Editing an antibody Fv against a DUF192 domain-containing protein

The target is a DUF192 domain-containing protein from the PVC group: MSRILINDGSDAILVEKLILAESTPALMRGLLGRASLPADTGMLLRPCRSIHMWFMRFPIDAAFLDQEMRVLKVARNLRPWQLAFAPRKTHCVLETASGVLETIREGNRLRLETDSD

The starting Fv, numbered sequentially along each chain, is: VH: EVQLLESGGGLVQPGGSLRLSCAASGFTDDEGLDSWVRQAPGKGLEWVSSIIVTDGSTYYADSVKGRFTISRDNSKNTLYLQMNSLRAEDTAVYYCARVRDEEGYNNTNIIVWGQGTTVTVSS VL: QAVLTQPASLSASPGASASLTCTLRSGLSVGDFAIYWYQQKPGSPPQYLLRYHSDSDKQQGSGVPSRFSGSKDASANAGILLISGLQSEDEADYYCMILFFVTFVFGGGTKLTVL

Folding the sequences together gives this model.
Amino acid sequence: MSRILINDGSDAILVEKLILAESTPALMRGLLGRASLPADTGMLLRPCRSIHMWFMRFPIDAAFLDQEMRVLKVARNLRPWQLAFAPRKTHCVLETASGVLETIREGNRLRLETDSD
Amino acid sequence: EVQLLESGGGLVQPGGSLRLSCAASGFTDDEGLDSWVRQAPGKGLEWVSSIIVTDGSTYYADSVKGRFTISRDNSKNTLYLQMNSLRAEDTAVYYCARVRDEEGYNNTNIIVWGQGTTVTVSS
Amino acid sequence: QAVLTQPASLSASPGASASLTCTLRSGLSVGDFAIYWYQQKPGSPPQYLLRYHSDSDKQQGSGVPSRFSGSKDASANAGILLISGLQSEDEADYYCMILFFVTFVFGGGTKLTVL
């Protein structure tokens, strides 16, 4: 079942292949072990209320979202070993390839859609 | 315009306790990493402890684990270091620091430092 | 192995340049870190000089002369502090530092002597 992520205000597709990381093992693993992340693919860690704890091998963009999927903060071009600090109201974190979140700003609301039939 | 100001240093006997404070002002956000760093006389700089401002997660250098406790009072925007079971080797100038994200395309951490407060542990 | 290695001392003449290195241990890549530099004179606290991650991501400390600059040598896995036009007041201890997750990791420092 594929999921896509959309900027609610513009209906622009941000992520065509959204990976949900909601189990404890998936949240702890995050992007660990990957050599890259395709530009059409992103990972949504939910729930996630802390800074990134795992080593990555490639740069990413990260968006910190509240419970209603509103963008609280965007950290762009995070390099391996870098930390980005989660705002207090953070409920989930979206991780994408570097550059994918260039058009996203604080206050934008995002929504999930399922590639259902 | 952002400032950090340490206080609470002084002379204390081995085995004693002391509480350092670091008052933060001029910050427009409530996120980041608050840290203590020390420098013993004639020695280099040593990280002591950190706390994540928003969720309160704490981290300690092995040399102080179990003896020092980092904490924050969010209502006063003040960082604390409770130092117990002090030893002569804890004698140092203690600096507080705040790490925050630089807003921009290349996300990089910015560090604001305090001026330091001196702790002397001797008989 | 120490995370950051700095030579213990370095000497250079007034007016010359000094190149201070800060080498990361194997397993870490200098390209992944912003390198922070501090100057400390005897009897004084350390003073922030600059940080360098890349030419597009760097910061000079307030009031720090432009003759202090940062760079990296990827083949040596090292951050570099360059001090050009050395003056007698540049004689000091110099520390490099990286943020490694939630910790501050410092080099052992280099004592620069200006003869």
């Amino acid at each position: 079942m594929s999921r896509i992520l959309i900027n609610d205000g513009s209906d622009a597709i941000l992520v065509e292949k959204l990976i949900l990381a909601e189990s404890t093992p998936a949240l702890m693993r995050g992007l660990l072990g990957r050599a890259s992340l395709p530009a059409d693919t992103g990972m949504l860690l939910r729930p996630c209320r802390s800074i990134h704890m795992w080593f990555m091998r490639f740069p990413i963009d990260a968006a910190f979202l509240d419970q209603e999927m509103r963008v609280l903060k965007v950290a762009r071009n995070l390099r391996p070993w870098q930390l980005a600090f989660a705002p207090r109201k953070t409920h989930c974190v979206l991780e994408t390839a570097s550059g994918v979140l260039e058009t996203i700003r604080e206050g934008n609301r995002l929504r999930l859609e399922t590639d259902s039939d | 315009e952002v400032q950090l100001l340490e206080s609470g240093g002084g002379l204390v006997q081995p085995g004693g306790s002391l509480r350092l404070s670091c008052a933060a002002s001029g910050f427009t956000d409530d996120e980041g990493l608050d840290s203590w760093v020390r420098q013993a006389p004639g020695k280099g700089l040593e990280w002591v402890s950190s706390i994540i401002v928003t969720d309160g997660s704490t981290y300690y250098a092995d040399s102080v684990k179990g003896r020092f406790t980092i904490s924050r009072d969010n209502s006063k925007n003040t960082l604390y270091l409770q130092m117990n079971s002090l030893r002569a080797e804890d004698t140092a100038v203690y600096y507080c620091a705040r790490v925050r994200d630089e807003e921009g395309y290349n996300n990089t951490n910015i560090i604001v430092w305090g001026q330091g407060t001196t702790v002397t542990v001797s008989s | 192995q120490a995370v950051l290695t700095q030579p213990a001392s370095l000497s250079a003449s007034p007016g010359a340049s000094a190149s201070l290195t800060c080498t990361l241990r194997s397993g870490l890549s200098v390209g992944d870190f912003a390198i922070y530099w501090y100057q400390q004179k005897p009897g004084s606290p350390p003073q922030y000089l600059l940080r360098y991650h890349s030419d597009s991501d760097k910061q000079q400390g307030s009031g720090v002369p432009s003759r202090f600059s940062g760079s990296k040598d990827a083949s040596a896995n090292a951050g570099i502090l360059l001090i050009s036009g050395l003056q007698s007041e540049d004689e000091a201890d110099y520390y490099c530092m990286i943020l490694f997750f939630v910790t501050f990791v410092f080099g052992g420092g280099t004592k620069l002597t200006v003869l």

All structures and binding outcomes here are computed predictions, not measurements.

Hypothetically, would heavy G32Y/N106R with light F100V make binding worse or better? Neither, by prediction, so the start remains the parent sequence. Heavy position 32 in CDR-H1 only grazes target Phe85 either way, and heavy 106 in CDR-H3 finds no lasting partner. In CDR-L3, light Val100 rests against target Trp81 as phenylalanine does.

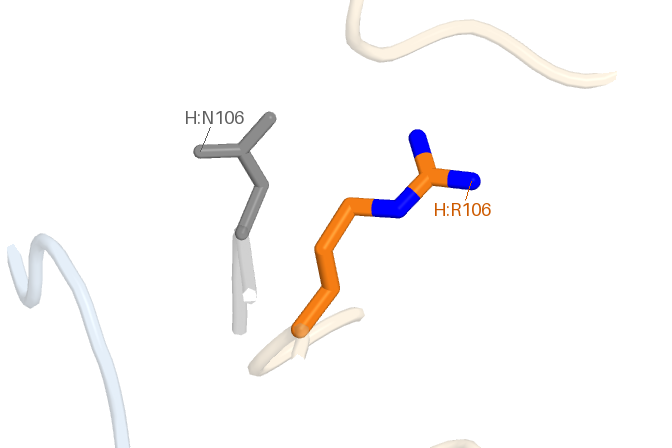
Heavy N106R is shown with the old binder laid onto the new pose, old side chain gray and new orange, with no target residue (otherwise blue) close enough to draw. The close-ups each come from a single predicted structure, whose polar contacts are dashed; only those that persist from model to model count as bonds in the text.

True or false: heavy G32A/E103F with light F100H strengthens binding? True, predicted binding improves, and this becomes the parent sequence. Heavy Glu103 in CDR-H3 sits near the like-charged target Glu106, whereas phenylalanine lies against target Lys73, Ala75, Leu78 and Ala84. Trading repulsion for nonpolar contact plausibly helps, though no edit is isolated. Heavy Ala32 still grazes target Phe85, and light His100 keeps the contact with target Trp81.

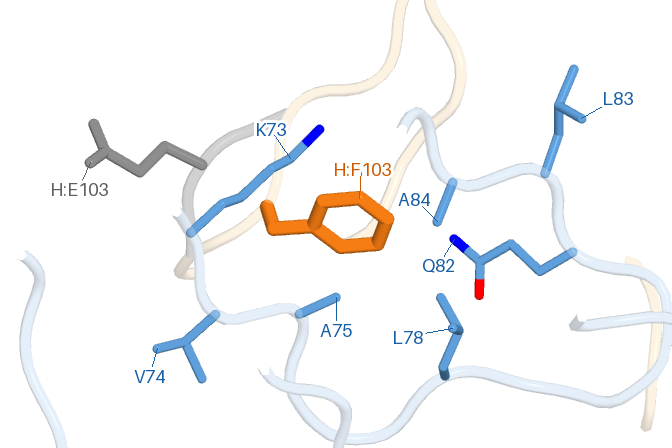
Heavy E103F is shown with target Lys73, Ala75, Leu78 and Ala84.

Had the binder carried heavy E31L and light A34D/H53Y, would it hold on more firmly? No, less firmly in the model. Light Asp34 in CDR-L1 gains a salt bridge to target Arg79, which light Tyr53 in CDR-L2 contacts as histidine does. Heavy Leu31 in CDR-H1, however, gives up glutamate's salt bridge to target Lys73 and its contact with Phe85, which may outweigh that gain.

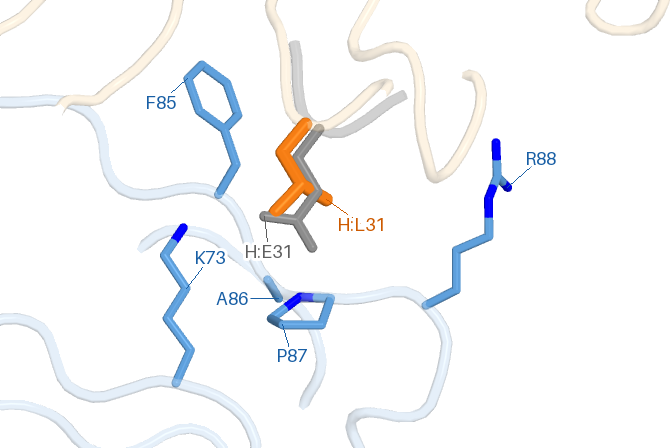
Heavy E31L is shown with target Lys73, Phe85 and Pro87.

Would heavy F103A/N109Y with light F101N make binding worse or better? Worse, the model predicts. Heavy Ala103 loses the whole patch that phenylalanine covers. Light Asn101 in CDR-L3 hydrogen-bonds to target Trp54 but lets go of Ile51 and Leu83. The lost nonpolar contact probably costs more than heavy Tyr109 in CDR-H3 adds by reaching target Phe85.

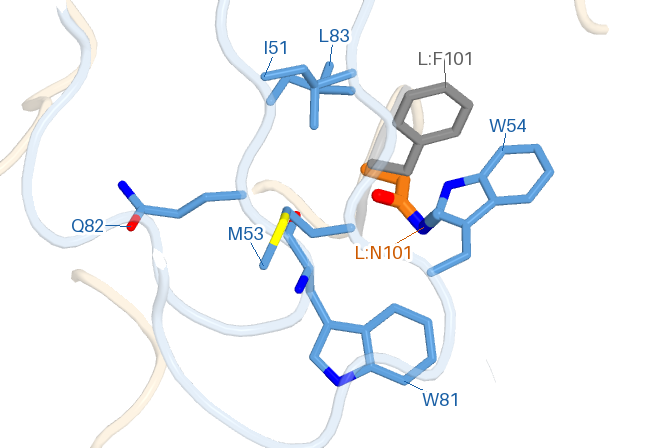
Light F101N is shown with target Ile51, Trp54, Trp81 and Leu83.

True or false: heavy D30K/A32P/L33V strengthens binding? False; predicted binding is far weaker. The model finds no reliable placement, so the new contacts are unknown. In the parent sequence, heavy Asp30 pairs with target Arg88, and heavy Leu33 rests on target Leu83 and Phe85. Reversing the charge, shortening the leucine or constraining CDR-H1 with proline could each contribute.

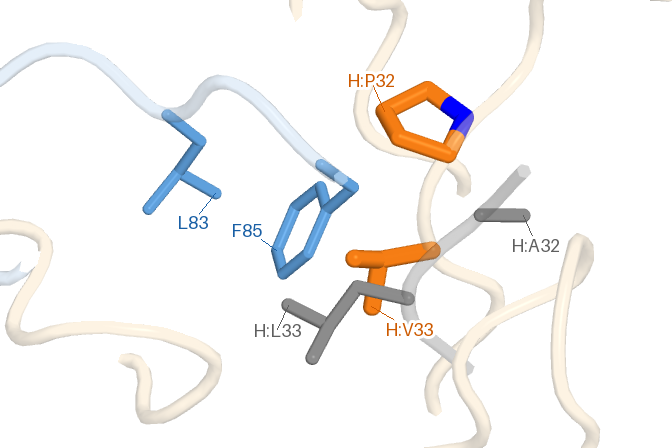
Heavy A32P/L33V is shown with target Leu83 and Phe85.

With heavy D30Q/F103Q and light D32Y, would the binder hold on more firmly? No, it is expected to hold less firmly. Neither glutamine keeps a stable contact, removing the salt bridge to target Arg88 and the ring's packing around target Ala75. Light Tyr32 in CDR-L1 retains aspartate's contacts and adds packing against target Pro59 and Arg79, apparently too little to compensate.

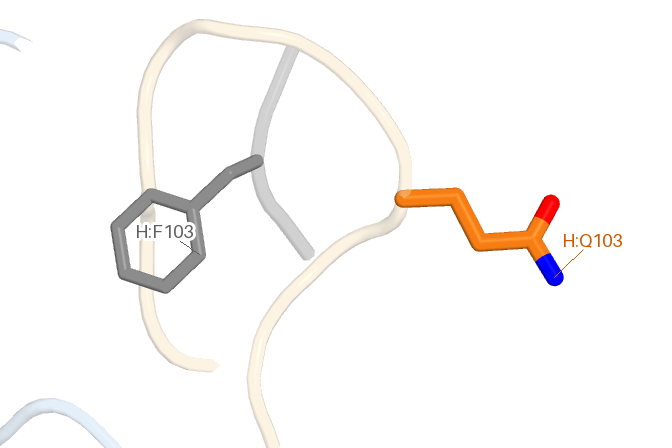
Heavy F103Q is shown with the old binder laid onto the new pose and no target residue close enough to draw.

Hypothetically, would heavy I52M/R100V with light H53Y make binding worse or better? Worse, as modelled. Heavy Met52 in CDR-H2 newly reaches target Phe85, heavy position 100 in CDR-H3 still only brushes it, and light Tyr53 stays against target Arg79. The cost may be indirect: heavy Asp101 loses its hydrogen bond to the target Phe85 backbone, and heavy Phe103 slips off target Ala75 and Ala84.

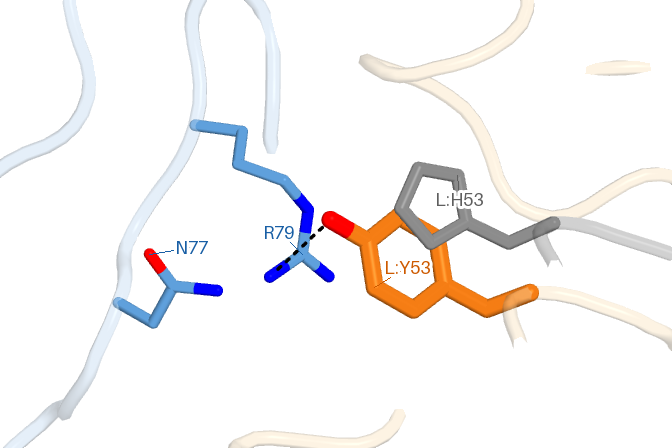
Light H53Y is shown with target Asn77 and Arg79.

True or false: heavy E31S with light L99W/F101W strengthens binding? False; computed binding is much weaker, with no dependable arrangement of the complex. Serine cannot reproduce the salt bridge from heavy Glu31 to target Lys73. Two tryptophans might also crowd CDR-L3, where light Leu99 skims target Trp81 and light Phe101 already fits against target Ile51, Trp54 and Leu83.

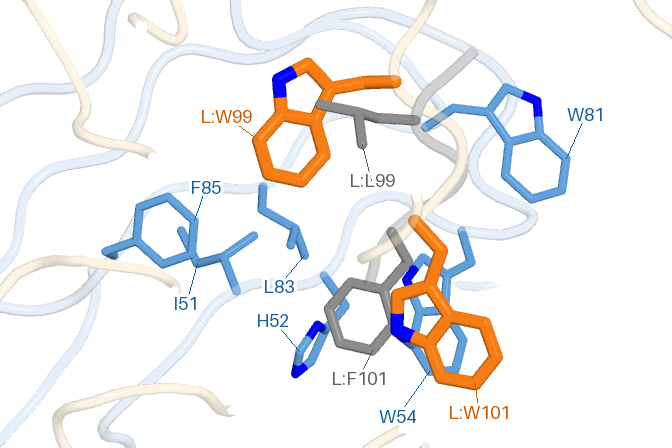
Light L99W/F101W is shown with target Ile51, Trp54, Trp81 and Leu83.

Had the binder carried heavy A32L and light L28M/D32W, would it hold on more firmly? No, far less firmly by prediction, and its position is uncertain. In the parent sequence, heavy Ala32 and light Leu28 in CDR-L1 hardly meet the target, while light Asp32 contacts target Arg79 and Pro80. The replacements may fit these loops poorly, but there are no trustworthy contacts to confirm it.

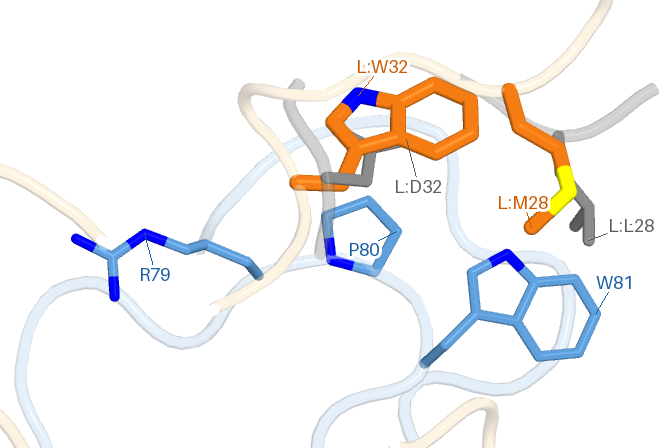
Light L28M/D32W is shown with target Arg79, Pro80 and Trp81.

Would heavy E31K with light L28I/A34S make binding worse or better? Far worse in the model, which cannot settle on a binding mode. Lysine puts a positive charge where heavy Glu31 pairs with target Lys73, so repulsion is a reasonable suspect. Light Leu28 and Ala34 only skim target Trp81 and Arg79 respectively, though their edits could also matter.

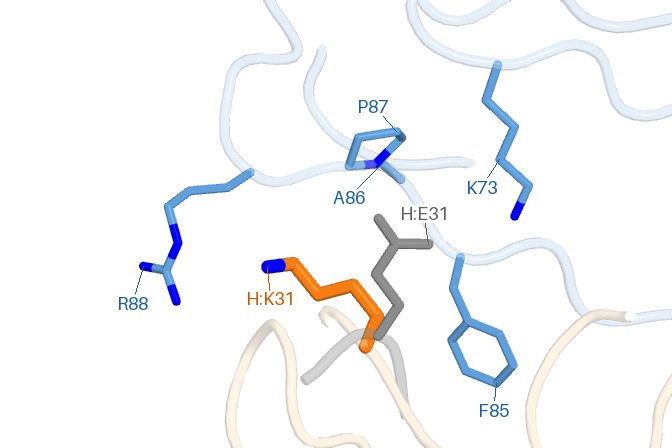
Heavy E31K is shown with target Lys73, Phe85, Pro87 and Arg88.

True or false: heavy D30E with light F33I/L99F strengthens binding? False; predicted binding gets weaker. Heavy Glu30 preserves the salt bridge to target Arg88, light Ile33 in CDR-L1 still meets target Trp81, and light Phe99 gains contact with target Leu83. Possible costs are the missing aromatic ring at light 33 and the retreat of heavy Phe103 from target Ala75 and Ala84.

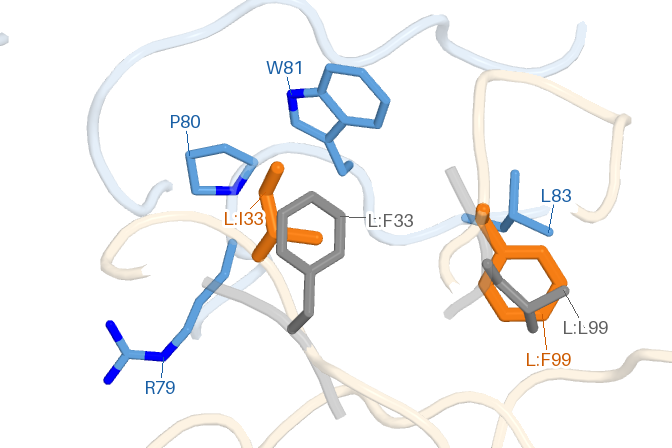
Light F33I/L99F is shown with target Pro80, Trp81 and Leu83.

With heavy A32S/T108G and light F101P, would the binder hold on more firmly? No, about as firmly by prediction, and the parent sequence stays. Heavy Ser32 still grazes target Phe85, and heavy Gly108 in CDR-H3 loses only a faint touch on target Gln82. Light Pro101 leaves target Ile51 and Leu83 but lies against Trp54 and Trp81, suggesting that a compact nonpolar ring can serve here.

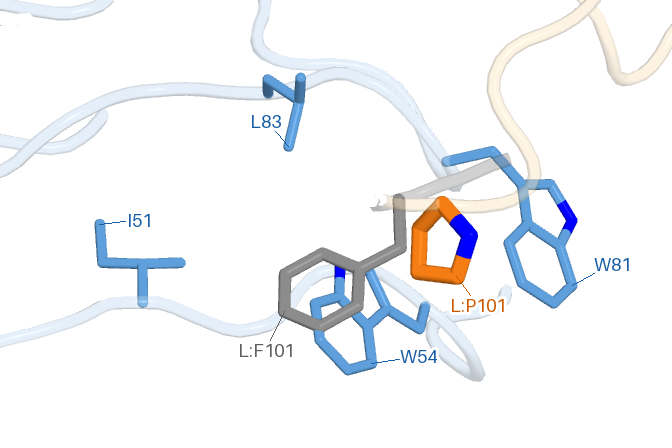
Light F101P is shown with target Ile51, Trp54, Trp81 and Leu83.

Hypothetically, would light H53Y/H100F/F101P make binding worse or better? Worse, the model predicts. Light Tyr53 and Phe100 keep the histidines' contacts with target Arg79 and Trp81 respectively, and light Pro101 again meets target Trp54 and Trp81. These contacts do not explain the decline.

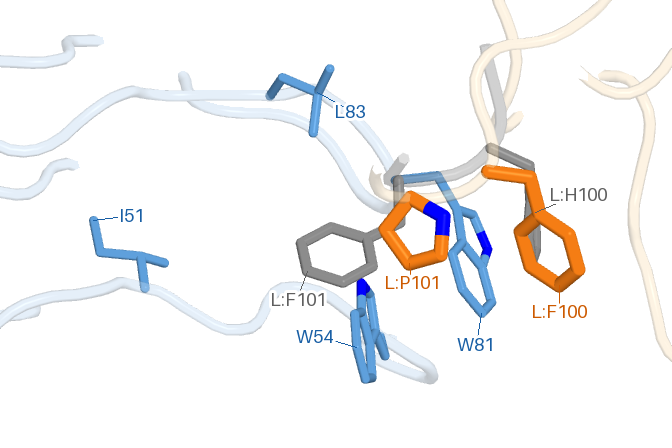
Light H100F/F101P is shown with target Trp54, Trp81 and Leu83.

True or false: heavy D30Y/D101K with light D57S strengthens binding? False; modelled binding is far weaker. Heavy Tyr30 touches target Arg88 without pairing with its charge. Heavy Lys101 in CDR-H3 loses the salt bridge to target Lys73 and the hydrogen bond to the Phe85 backbone. Light Ser57 in CDR-L2 drops the salt bridge to target Arg79. Together, these losses suggest that this basic surface needs acidic partners.

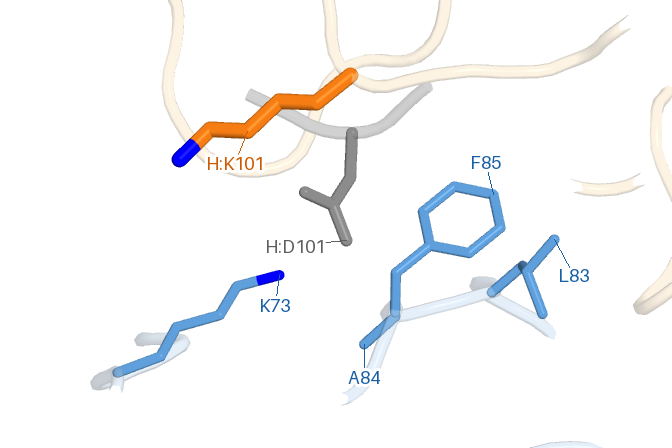
Heavy D101K is shown with target Lys73, Ala84 and Phe85.

Had the binder carried heavy A32G and light H53Y/F101P, would it hold on more firmly? No, about as firmly in the model, so the parent sequence stays. Heavy Gly32 still brushes target Phe85, light Tyr53 stays on target Arg79, and light Pro101 meets target Trp54 and Trp81. The same light edits fare worse alongside light H100F, hinting that histidine is preferable there.

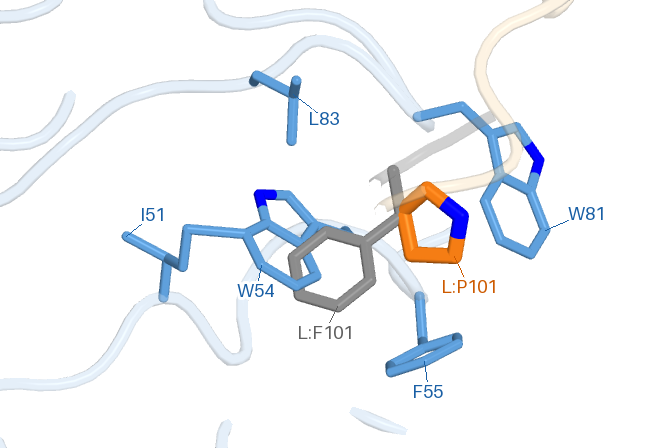
Light F101P is shown with target Trp54, Phe55 and Trp81.

Would light A34D/H53Y/V102L make binding worse or better? Better, by prediction, and this becomes the parent sequence. Light Asp34 turns a faint touch on target Arg79 into a salt bridge, while light Tyr53 lies against that arginine. In CDR-L3, light Leu102 reaches target Trp54 and Leu83, where valine only grazes Leu83. Light A34D/H53Y also appears in a weaker variant with heavy E31L, so the difference likely reflects keeping heavy Glu31, adding light Leu102, or both.

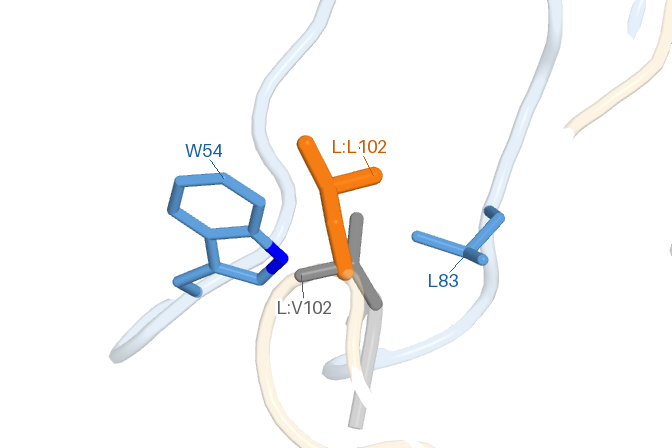
Light V102L is shown with target Trp54 and Leu83.

True or false: heavy R100Y/G104V with light F101E strengthens binding? False; predicted binding gets weaker. The two CDR-H3 positions make little or no target contact before or after. Light Glu101 keeps target Trp81 but loses phenylalanine's contacts with Trp54 and Phe55, probably because a charged group suits this aromatic patch poorly.

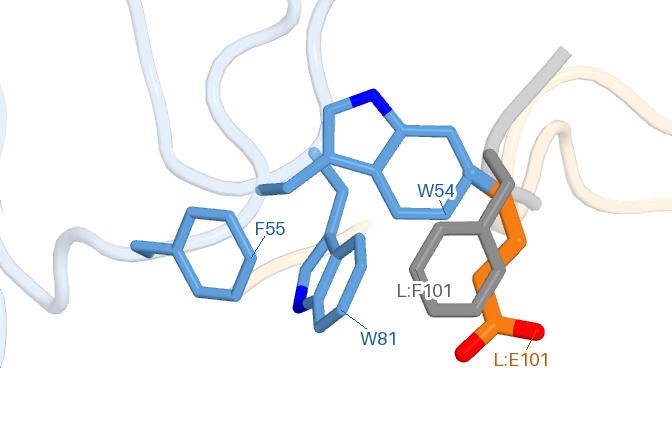
Light F101E is shown with target Trp54, Phe55 and Trp81.

The best design carries heavy G32A/E103F and light A34D/H53Y/F100H/V102L. It is predicted to bind far better than the start, with moderate confidence in its interface. Its sequence is: VH: EVQLLESGGGLVQPGGSLRLSCAASGFTDDEALDSWVRQAPGKGLEWVSSIIVTDGSTYYADSVKGRFTISRDNSKNTLYLQMNSLRAEDTAVYYCARVRDEFGYNNTNIIVWGQGTTVTVSS VL: QAVLTQPASLSASPGASASLTCTLRSGLSVGDFDIYWYQQKPGSPPQYLLRYYSDSDKQQGSGVPSRFSGSKDASANAGILLISGLQSEDEADYYCMILHFLTFVFGGGTKLTVL

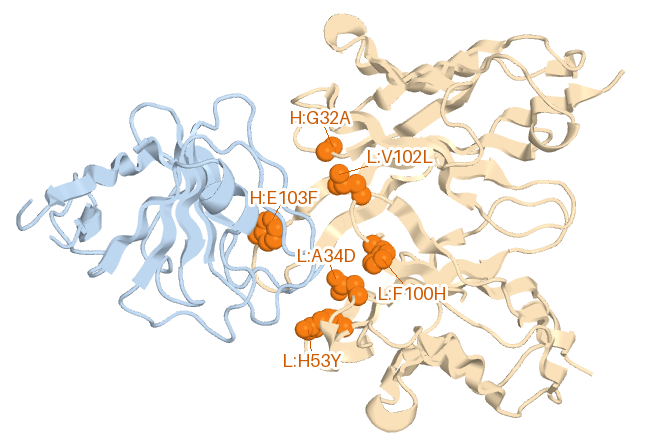
The whole final complex is shown with the target pale blue, the binder pale orange and side chains that differ from the start as orange spheres.

What does this target want from a binder? The predictions favor acidic side chains facing its basic ones: heavy Asp30 for target Arg88, heavy Glu31 and Asp101 for target Lys73, and light Asp34 and Asp57 for target Arg79. They also favor an aromatic ring at heavy 103, against the target strand bearing Lys73 and Ala75.

On the target's loops, they favor nonpolar or ring-shaped partners: heavy Leu33 and Val99 on target Phe85, light Phe33 and His100 on target Trp81, and light Phe101 and Leu102 around target Trp54. The polar heavy Asn107 and Asn109 add hydrogen bonds to the target backbone.

Because the edits come in groups, individual preferences remain inferences. The predictions argue against removing or reversing those acidic charges, putting a small or polar residue at heavy 103, or placing asparagine, glutamate or tryptophan at light 101.